# Editing a minibinder against a sea anemone fibronectin type-III domain

The target is a fibronectin type-III domain-containing protein from Nematostella vectensis.

Target sequence: MPTASPREPVSLLPPPKPNASIAVVQNGIVLSWNMNLDSVHEQIDNYELFACQDGTEASTPSIMWKKIGVVKALPLPMACTLTQFSSGSCYKFAVRAVDTRAREGPFSDPCVITLKK

Starting binder, 74 residues: GGWDFIMKLQAFVELPNAKKYTKKEIKKKALKIAKKQLKKLEKGWRYIGFDIAPSPKDPDNAVLVFTYEKKVKN

Predicted structure:
């Protein structure tokens, strides 16, 4: 279908910051998140889940973030239970959204958890 | 590896006017939704099942809670 002009951009906003929370379950955690999405935002394609492990207490500043999962967008809210951790006792988690135009939104505030070994 | 774990993903879907459906009808609807969501999730995920809960938004509705599972190696 031809366009009437060379530029017809629809200026939809990139993803907003997710609201993430974490809860301890028997041998793991539940990471859940939601977002305030409306018609001004581009559709979300996926969520990127990041974690870092600190071999010391959560107050230690040395942190390496690693993308631990990419989950295609399903209706919000979404929750993910992580169990059977192979090592470590202190973790931080964060979530960001990526829209269908491949724009990355800001990370959620980090969720910090300490698991018993 | 240091980051191996089991990831269980839950997805929540509102089912309007849930009381008008039989359990069999709800199961059929859930299966259709799960197949679509699983195809969207792509590699490594498998469908575990669904649960049904009352909707906090509307007492005539239910929320279908779908569970998918993936083993993650990092």
């Amino acid at each position: 279908m031809p366009t009437a002009s060379p530029r017809e951009p629809v200026s939809l906003l990139p993803p907003p910051k997710p609201n993430a929370s974490i809860a301890v379950v028997q041998n793991g955690i539940v990471l859940s998140w939601n977002m305030n999405l409306d018609s001004v935002h581009e559709q979300i394609d996926n969520y990127e889940l990041f974690a870092c492990q600190d071999g010391t207490e959560a107050s230690t500043p040395s942190i390496m973030w690693k993308k631990i999962g990419v989950v295609k967008a399903l209706p919000l809210p979404m929750a993910c239970t992580l169990t059977q951790f192979s090592s470590g006792s202190c973790y931080k988690f964060a979530v960001r959204a990526v829209d269908t135009r491949a724009r990355e939104g800001p990370f959620s505030d980090p969720c910090v958890i300490t698991l018993k070994k | 590896g240091g980051w191996d774990f089991i990831m269980k993903l839950q997805a929540f879907v509102e089912l309007p006017n849930a009381k008008k459906y039989t359990k069999k009808e709800i199961k059929k609807k859930a299966l259709k939704i799960a197949k679509k969501q699983l195809k969207k999730l792509e590699k490594g995920w498998r469908y575990i099942g669904f649960d049904i809960a009352p909707s906090p938004k509307d007492p005539d509705n239910a929320v279908l809670v779908f569970t998918y599972e993936k083993k993650v190696k990092n």

The site runs along an exposed strand of the target. The binder's first strand pairs with it through backbone hydrogen bonds to target Ala79, Thr81 and Thr83. At one end, a binder loop rests against target Ile68 and Tyr91. At the other, the binder's strand and helix meet the target loop bearing Leu74, Pro75 and Pro77.

All structures and binding effects here, however plausible, are computed rather than measured. Each variant is compared with the parent sequence, meaning the best design up to that point.

## Q10H

Does predicted binding go down after Q10H?

Result: No, it goes up instead.

In the binder's first strand, Gln10 holds target Ala79 only through the backbone. Histidine keeps that bond, lays its ring against target Ala79 and Cys80, and hydrogen-bonds to Thr81. The compact ring may suit this surface better than flexible glutamine does, though that need not make its contacts essential. Q10H is carried forward.

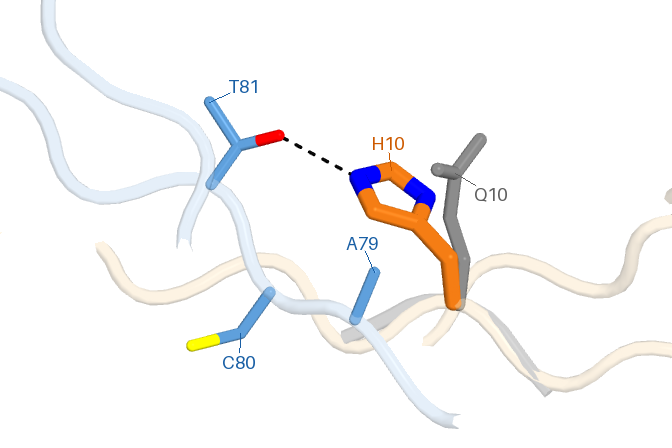
Q10H beside target Ala79, Cys80 and Thr81, with the old side chain gray, the new one orange and target residues blue. Dashes in these pictures mark polar contacts in a single prediction; the text goes by what most predictions agree on, which may be fewer bonds.

## V13I and I48L

What affinity change is expected for V13I with I48L?

Result: A predicted increase.

Binder Val13 has no lasting contact with the target, while isoleucine, one carbon larger, reaches target Pro75. Position 48, in the binder's second strand, makes no steady contact either way. The new nonpolar contact is a plausible cause, but the edits are not tested separately. Both are kept.

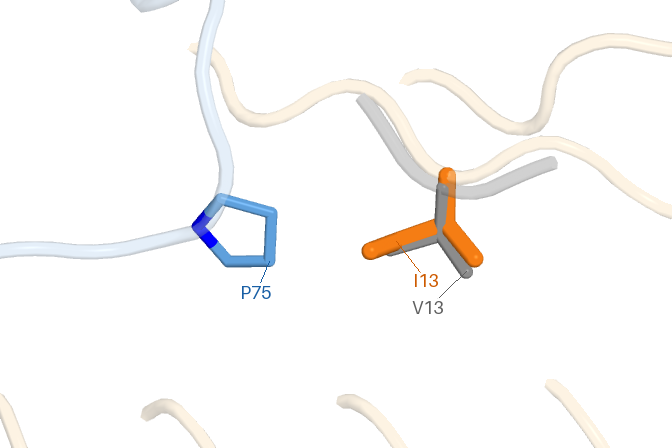
V13I beside target Pro75.

## I6E

If you tried I6E, what would you anticipate for binding?

Result: A predicted improvement.

Ile6, early in the binder's first strand, offers a backbone hydrogen bond to target Thr83. Glutamate pairs with the Thr83 backbone and also lies against target Gln84. A polar side chain probably fits these polar neighbours better. I6E joins the parent sequence.

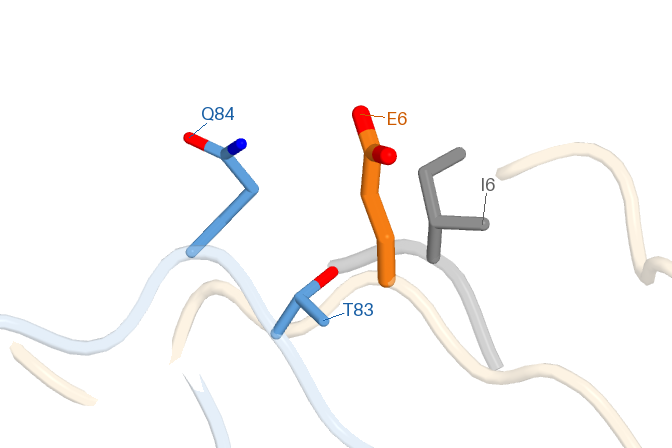
I6E with target Thr83 and Gln84.

## E6R and L41M

Does modelled binding fall after E6R and L41M?

Result: Yes, it falls.

Binder Arg6 keeps glutamate's contacts despite the reversed charge. In the binder's helix, Leu41 sits against target Leu74, whereas methionine only grazes Leu74 and Lys72. Binder Lys40 loses Leu74 as well. Looser helix packing could explain the decline, although the charge reversal may contribute. Neither edit is kept.

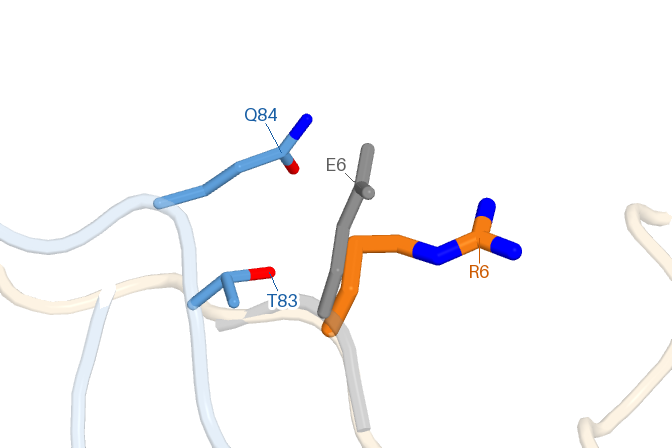
E6R with target Thr83 and Gln84.

## F12L and I13Q

How is affinity expected to change with F12L and I13Q?

Result: A large predicted decrease.

The ring of binder Phe12 spans target Pro77, Met78 and Ala79, but leucine reaches only Pro77. Next door, glutamine hardly meets target Pro75, where binder Ile13 rested. Both edits thin the nonpolar cover over the prolines, a likely reason for the loss. Both are dropped.

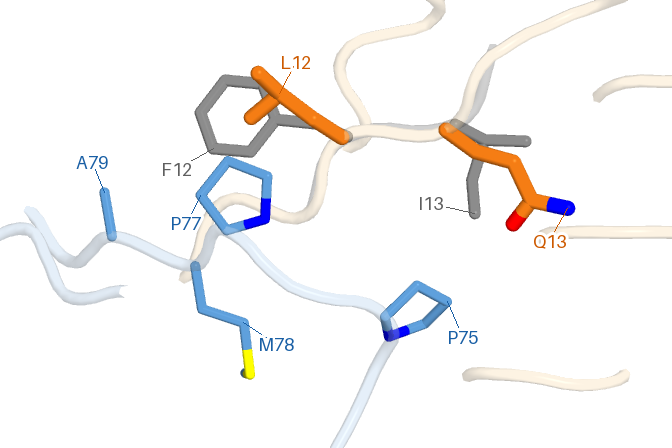
F12L and I13Q with target Pro75, Pro77, Met78 and Ala79.

## L41R

What would you anticipate from L41R?

Result: A steep decline in predicted binding.

Binder Leu41 makes a leucine-to-leucine contact with target Leu74. Arginine gives this up and merely brushes target Lys72, another positive charge. Binder Met7 gains target Ile68, but Lys40 loses target Leu74, and Phe12 loses target Pro77 and Met78. Leucine seems to help seat this whole end of the binder, and it stays.

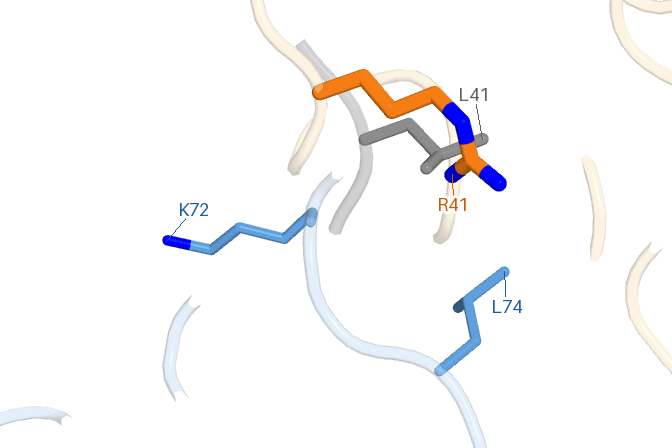
L41R near target Lys72 and Leu74.

## F12E

Is binding predicted to weaken after F12E?

Result: Yes, it is predicted to weaken.

Glutamate at binder position 12 keeps target Pro77 but loses Met78 and Ala79. A charged side chain is presumably a poor substitute for a broad ring on this nonpolar patch. New contacts from binder Trp3 to target Ile68 and binder Tyr68 to target Leu74 do not compensate. Phe12 stays.

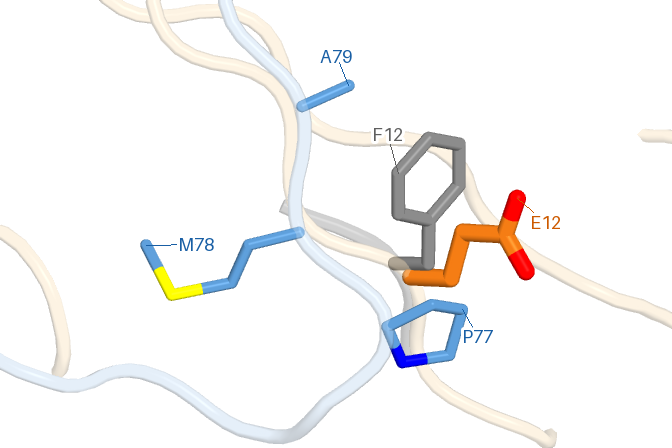
F12E with target Pro77, Met78 and Ala79.

## F5L

What is the expected affinity change for F5L?

Result: None to speak of in the prediction.

In the binder's opening loop, phenylalanine and leucine both touch target Ile68 and Phe85. A smaller hydrophobic side chain appears sufficient here. With nothing gained, the parent sequence keeps Phe5.

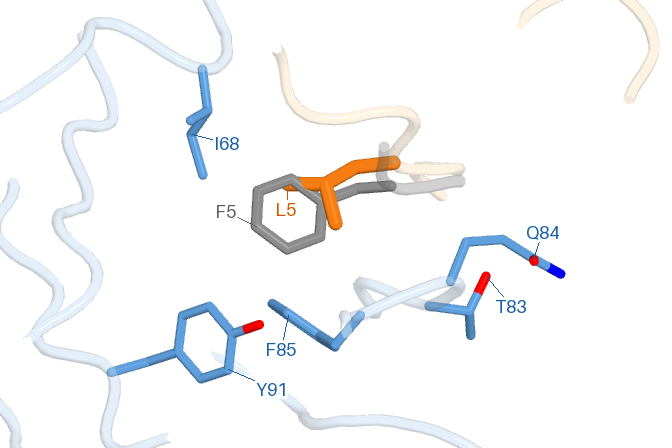
F5L among target Ile68, Thr83, Gln84, Phe85 and Tyr91.

## M7K

If you put M7K into the binder, how would binding respond?

Result: With a predicted decline.

Binder Met7 nestles against target Leu49 and Leu82. Lysine keeps Leu82, adds Cys80 and hydrogen-bonds to the target's Ile68 backbone, but loses Leu49. Binder Trp45 also leaves target Val71. Placing a charge in these greasy surroundings probably costs more than the hydrogen bond repays. M7K is discarded.

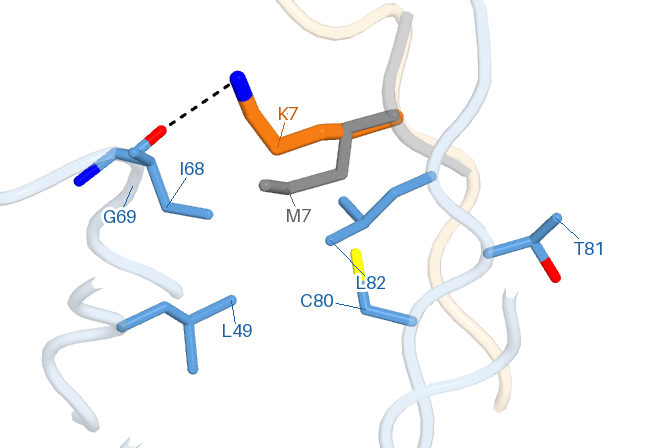
M7K among target Leu49, Ile68, Gly69, Cys80, Thr81 and Leu82.

## E6I and H10Q

Does computed binding go down with E6I and H10Q?

Result: Yes, by a lot.

Both binder positions return to their starting residues. Backbone pairing survives, but position 6 loses target Gln84, and position 10 loses its packing along target Ala79 to Thr81 and its hydrogen bond to Thr81. Side chains appear to matter even where the backbone is already paired. Glu6 and His10 remain.

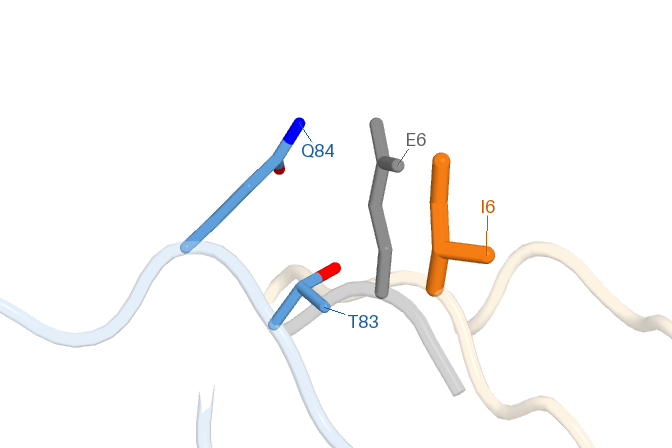
E6I with target Thr83 and Gln84.

## A11N

What should happen to affinity with A11N?

Result: It is predicted to increase.

Binder Ala11 touches only target Leu74. Asparagine keeps that contact, adds target Met78 and hydrogen-bonds to the Pro75 backbone. Binder Phe12 now forms a backbone bond with target Pro77, and binder Tyr68 reaches Leu74, though Met7 loses target Leu49. The short amide seems to fasten the target loop and extend the strand pairing. A11N is carried forward.

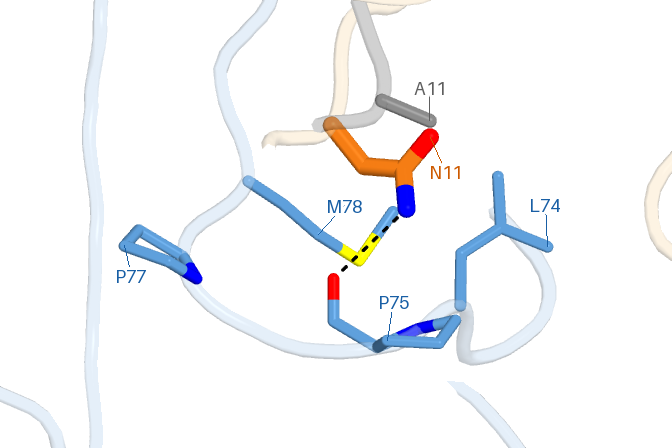
A11N with target Leu74, Pro75, Pro77 and Met78.

## W3Y and L9F

What outcome would you anticipate for W3Y together with L9F?

Result: An improvement in modelled binding.

Binder Trp3 contacts target Ala51, Tyr91 and Phe93. Tyrosine gives up Phe93 but adds target Cys52, Gln53, Lys66 and Ile68, with a hydrogen bond to the Gln53 backbone. Binder Phe5 picks up Tyr91 and Phe93.

At binder position 9, phenylalanine keeps target Val71 and trades Met78 for Trp33, Leu49 and Cys80, plausibly filling a hydrophobic hollow more fully than leucine. Either edit could drive the gain, and both are kept.

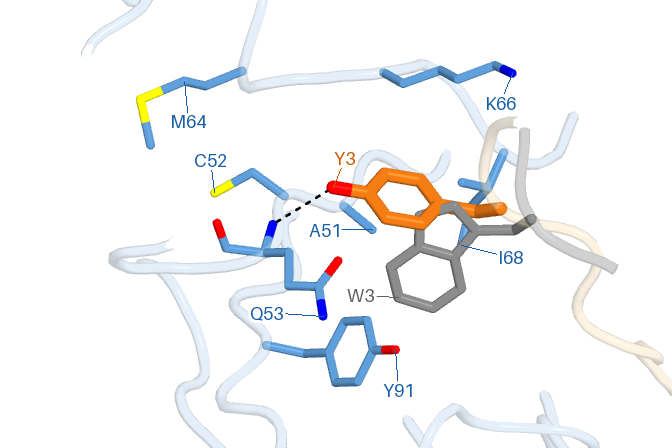
W3Y among target Ala51, Cys52, Gln53, Met64, Lys66, Ile68 and Tyr91.

## K8E

Does K8E lower predicted binding?

Result: No, it stays level.

Lysine and glutamate at binder position 8 make the same backbone bond to target Thr81, which may be why reversing the charge matters so little. Binder Tyr3 loses target Tyr91 without evident cost. The parent sequence retains Lys8.

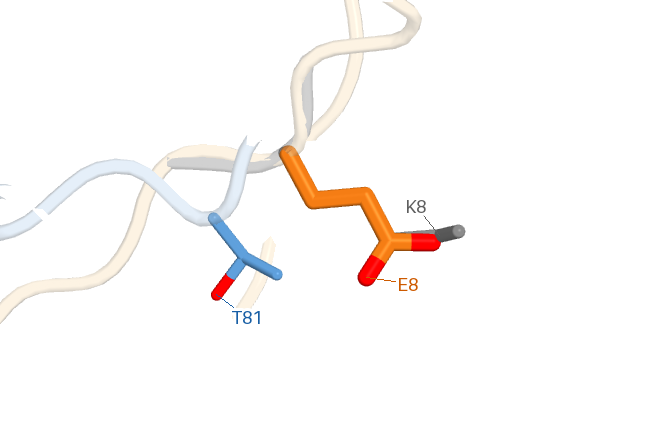
K8E beside target Thr81.

## Y3M and M7Q

What affinity change is expected from Y3M with M7Q?

Result: Hardly any is predicted.

Methionine at binder position 3 loses target Gln53 and Ile68 but still covers Ala51, Cys52, Lys66 and Tyr91. Binder Gln7 keeps target Cys80 and Leu82, exchanging packing on Ile68 for a hydrogen bond to its backbone. Lysine made those same contacts and fared worse, hinting that charge was the problem, though the surrounding sequence differs. Neither edit is adopted.

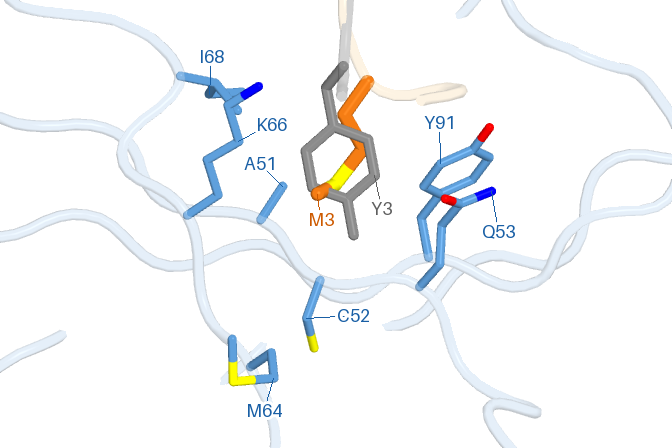
Y3M among target Ala51, Cys52, Gln53, Met64, Lys66, Ile68 and Tyr91.

## Y3F and V63I

If you tried Y3F and V63I, what would you expect?

Result: Essentially no change in computed binding.

Binder Phe3 touches the same target residues as tyrosine but lacks the hydrogen bond to target Gln53, suggesting that this bond adds little. Position 63, in the binder's third strand, has no steady target contact before or after. The parent sequence stands.

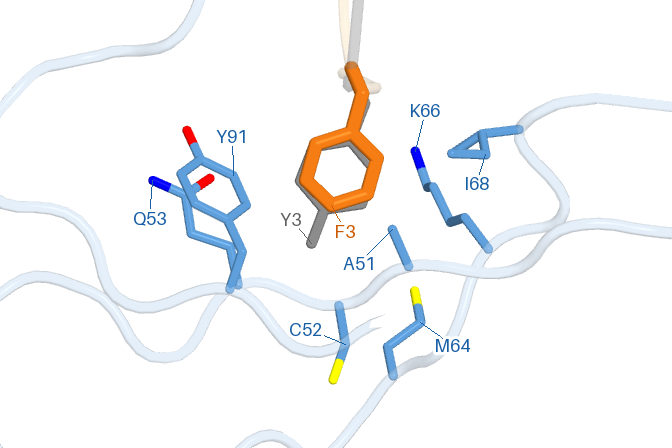
Y3F among target Ala51, Cys52, Gln53, Met64, Lys66, Ile68 and Tyr91.

## N11K

Does modelled binding drop after N11K?

Result: Yes, sharply.

Binder Asn11 fits against target Leu74 and bonds to the Pro75 backbone. With lysine, the binder cannot be placed reliably, so there are no new contacts to read. A long, charged side chain may not fit where alanine and asparagine do. Asn11 stays.

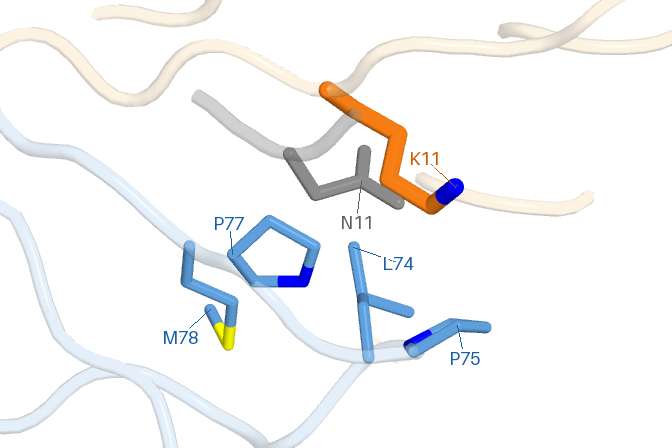
N11K with target Leu74, Pro75, Pro77 and Met78.

## H10S

How should affinity change with H10S?

Result: It is predicted to stay about the same.

Serine preserves the backbone bond to target Ala79 but loses histidine's packing and its hydrogen bond to target Thr81. Binder Asn11 regains target Met78. The ring's contacts therefore look dispensable in this parent sequence, and contacts alone do not explain why serine matches histidine when glutamine did not. His10 is retained.

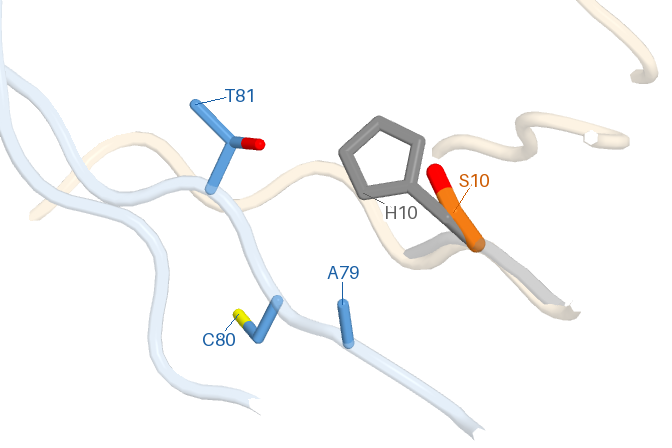
H10S with target Ala79, Cys80 and Thr81.

## F12N

What would you anticipate for binding after F12N?

Result: A large predicted decline.

Binder Phe12 covers target Pro77, Met78 and Ala79 and pairs with the Pro77 backbone. The asparagine variant yields no trustworthy bound arrangement. Together with the leucine and glutamate variants, this suggests that the patch needs a broad nonpolar side chain. F12N is dropped.

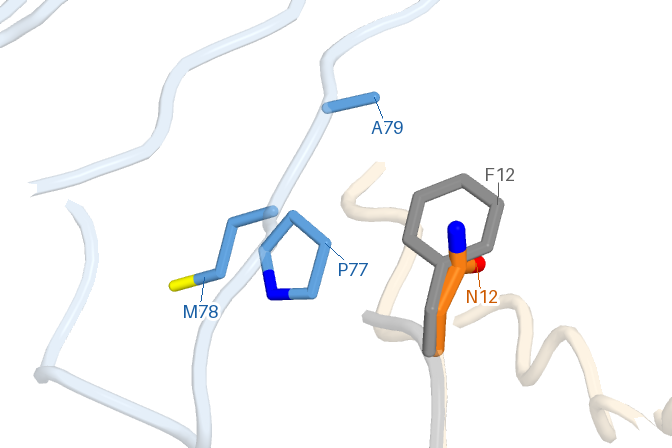
F12N laid onto the parent sequence's pose, with target Pro77, Met78 and Ala79.

## H10F and W45M

Does predicted binding go down with H10F and W45M?

Result: Yes, it goes far down.

Binder Phe10 keeps the backbone bond and touches target Ala79 and Thr81, but loses Cys80 and the hydrogen bond to Thr81. In the binder's second strand, methionine gives up Trp45's contact with target Val71. The salt bridge from binder Glu42 to target Lys72 disappears, as do contacts from Met7 to target Ile68 and Phe9 to target Trp33. Since position 10 tolerates serine, losing tryptophan is a reasonable suspect, but neither edit is isolated. Both are discarded.

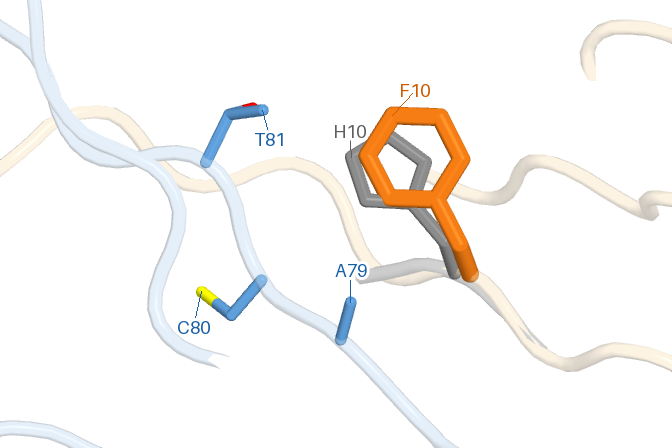
H10F with target Ala79, Cys80 and Thr81.

## The final design and what this target wants

The best design carries W3Y, I6E, L9F, Q10H, A11N, V13I and I48L. It is predicted to bind far better than the start, with a confidently modelled interface.

Final sequence: GGYDFEMKFHNFIELPNAKKYTKKEIKKKALKIAKKQLKKLEKGWRYLGFDIAPSPKDPDNAVLVFTYEKKVKN

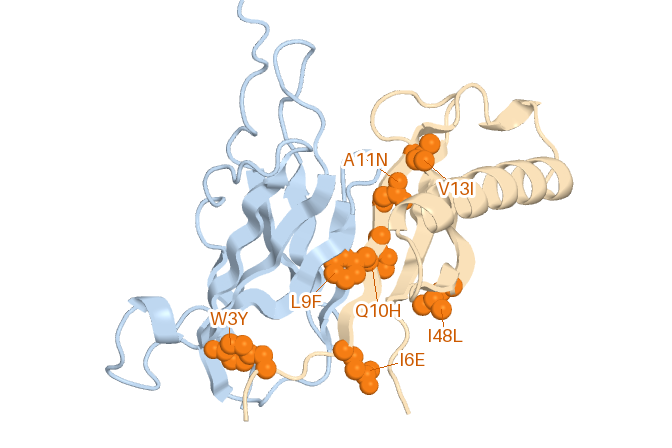
The final complex, with the target pale blue, the binder pale orange and side chains that differ from the start as orange spheres.

The predictions favor a binder strand whose positions 6, 8, 10 and 12 pair with the backbone of target Thr83, Thr81, Ala79 and Pro77. Near the target's proline-rich loop, they favor a short hydrogen-bonding asparagine at binder position 11, a broad phenylalanine at 12 and leucine at 41 against target Leu74. Hydrophobic Phe9, Ile13 and Trp45 in the binder also look useful, though their evidence comes from paired edits.

Glutamate is preferred at binder position 6, and histidine or serine serves at 10. Positions 3 and 5 accept more than one sizeable, largely nonpolar side chain, and position 8 accepts either charge. The predictions argue against long, positively charged side chains at 7, 11 and 41, and against smaller or polar replacements for Phe12.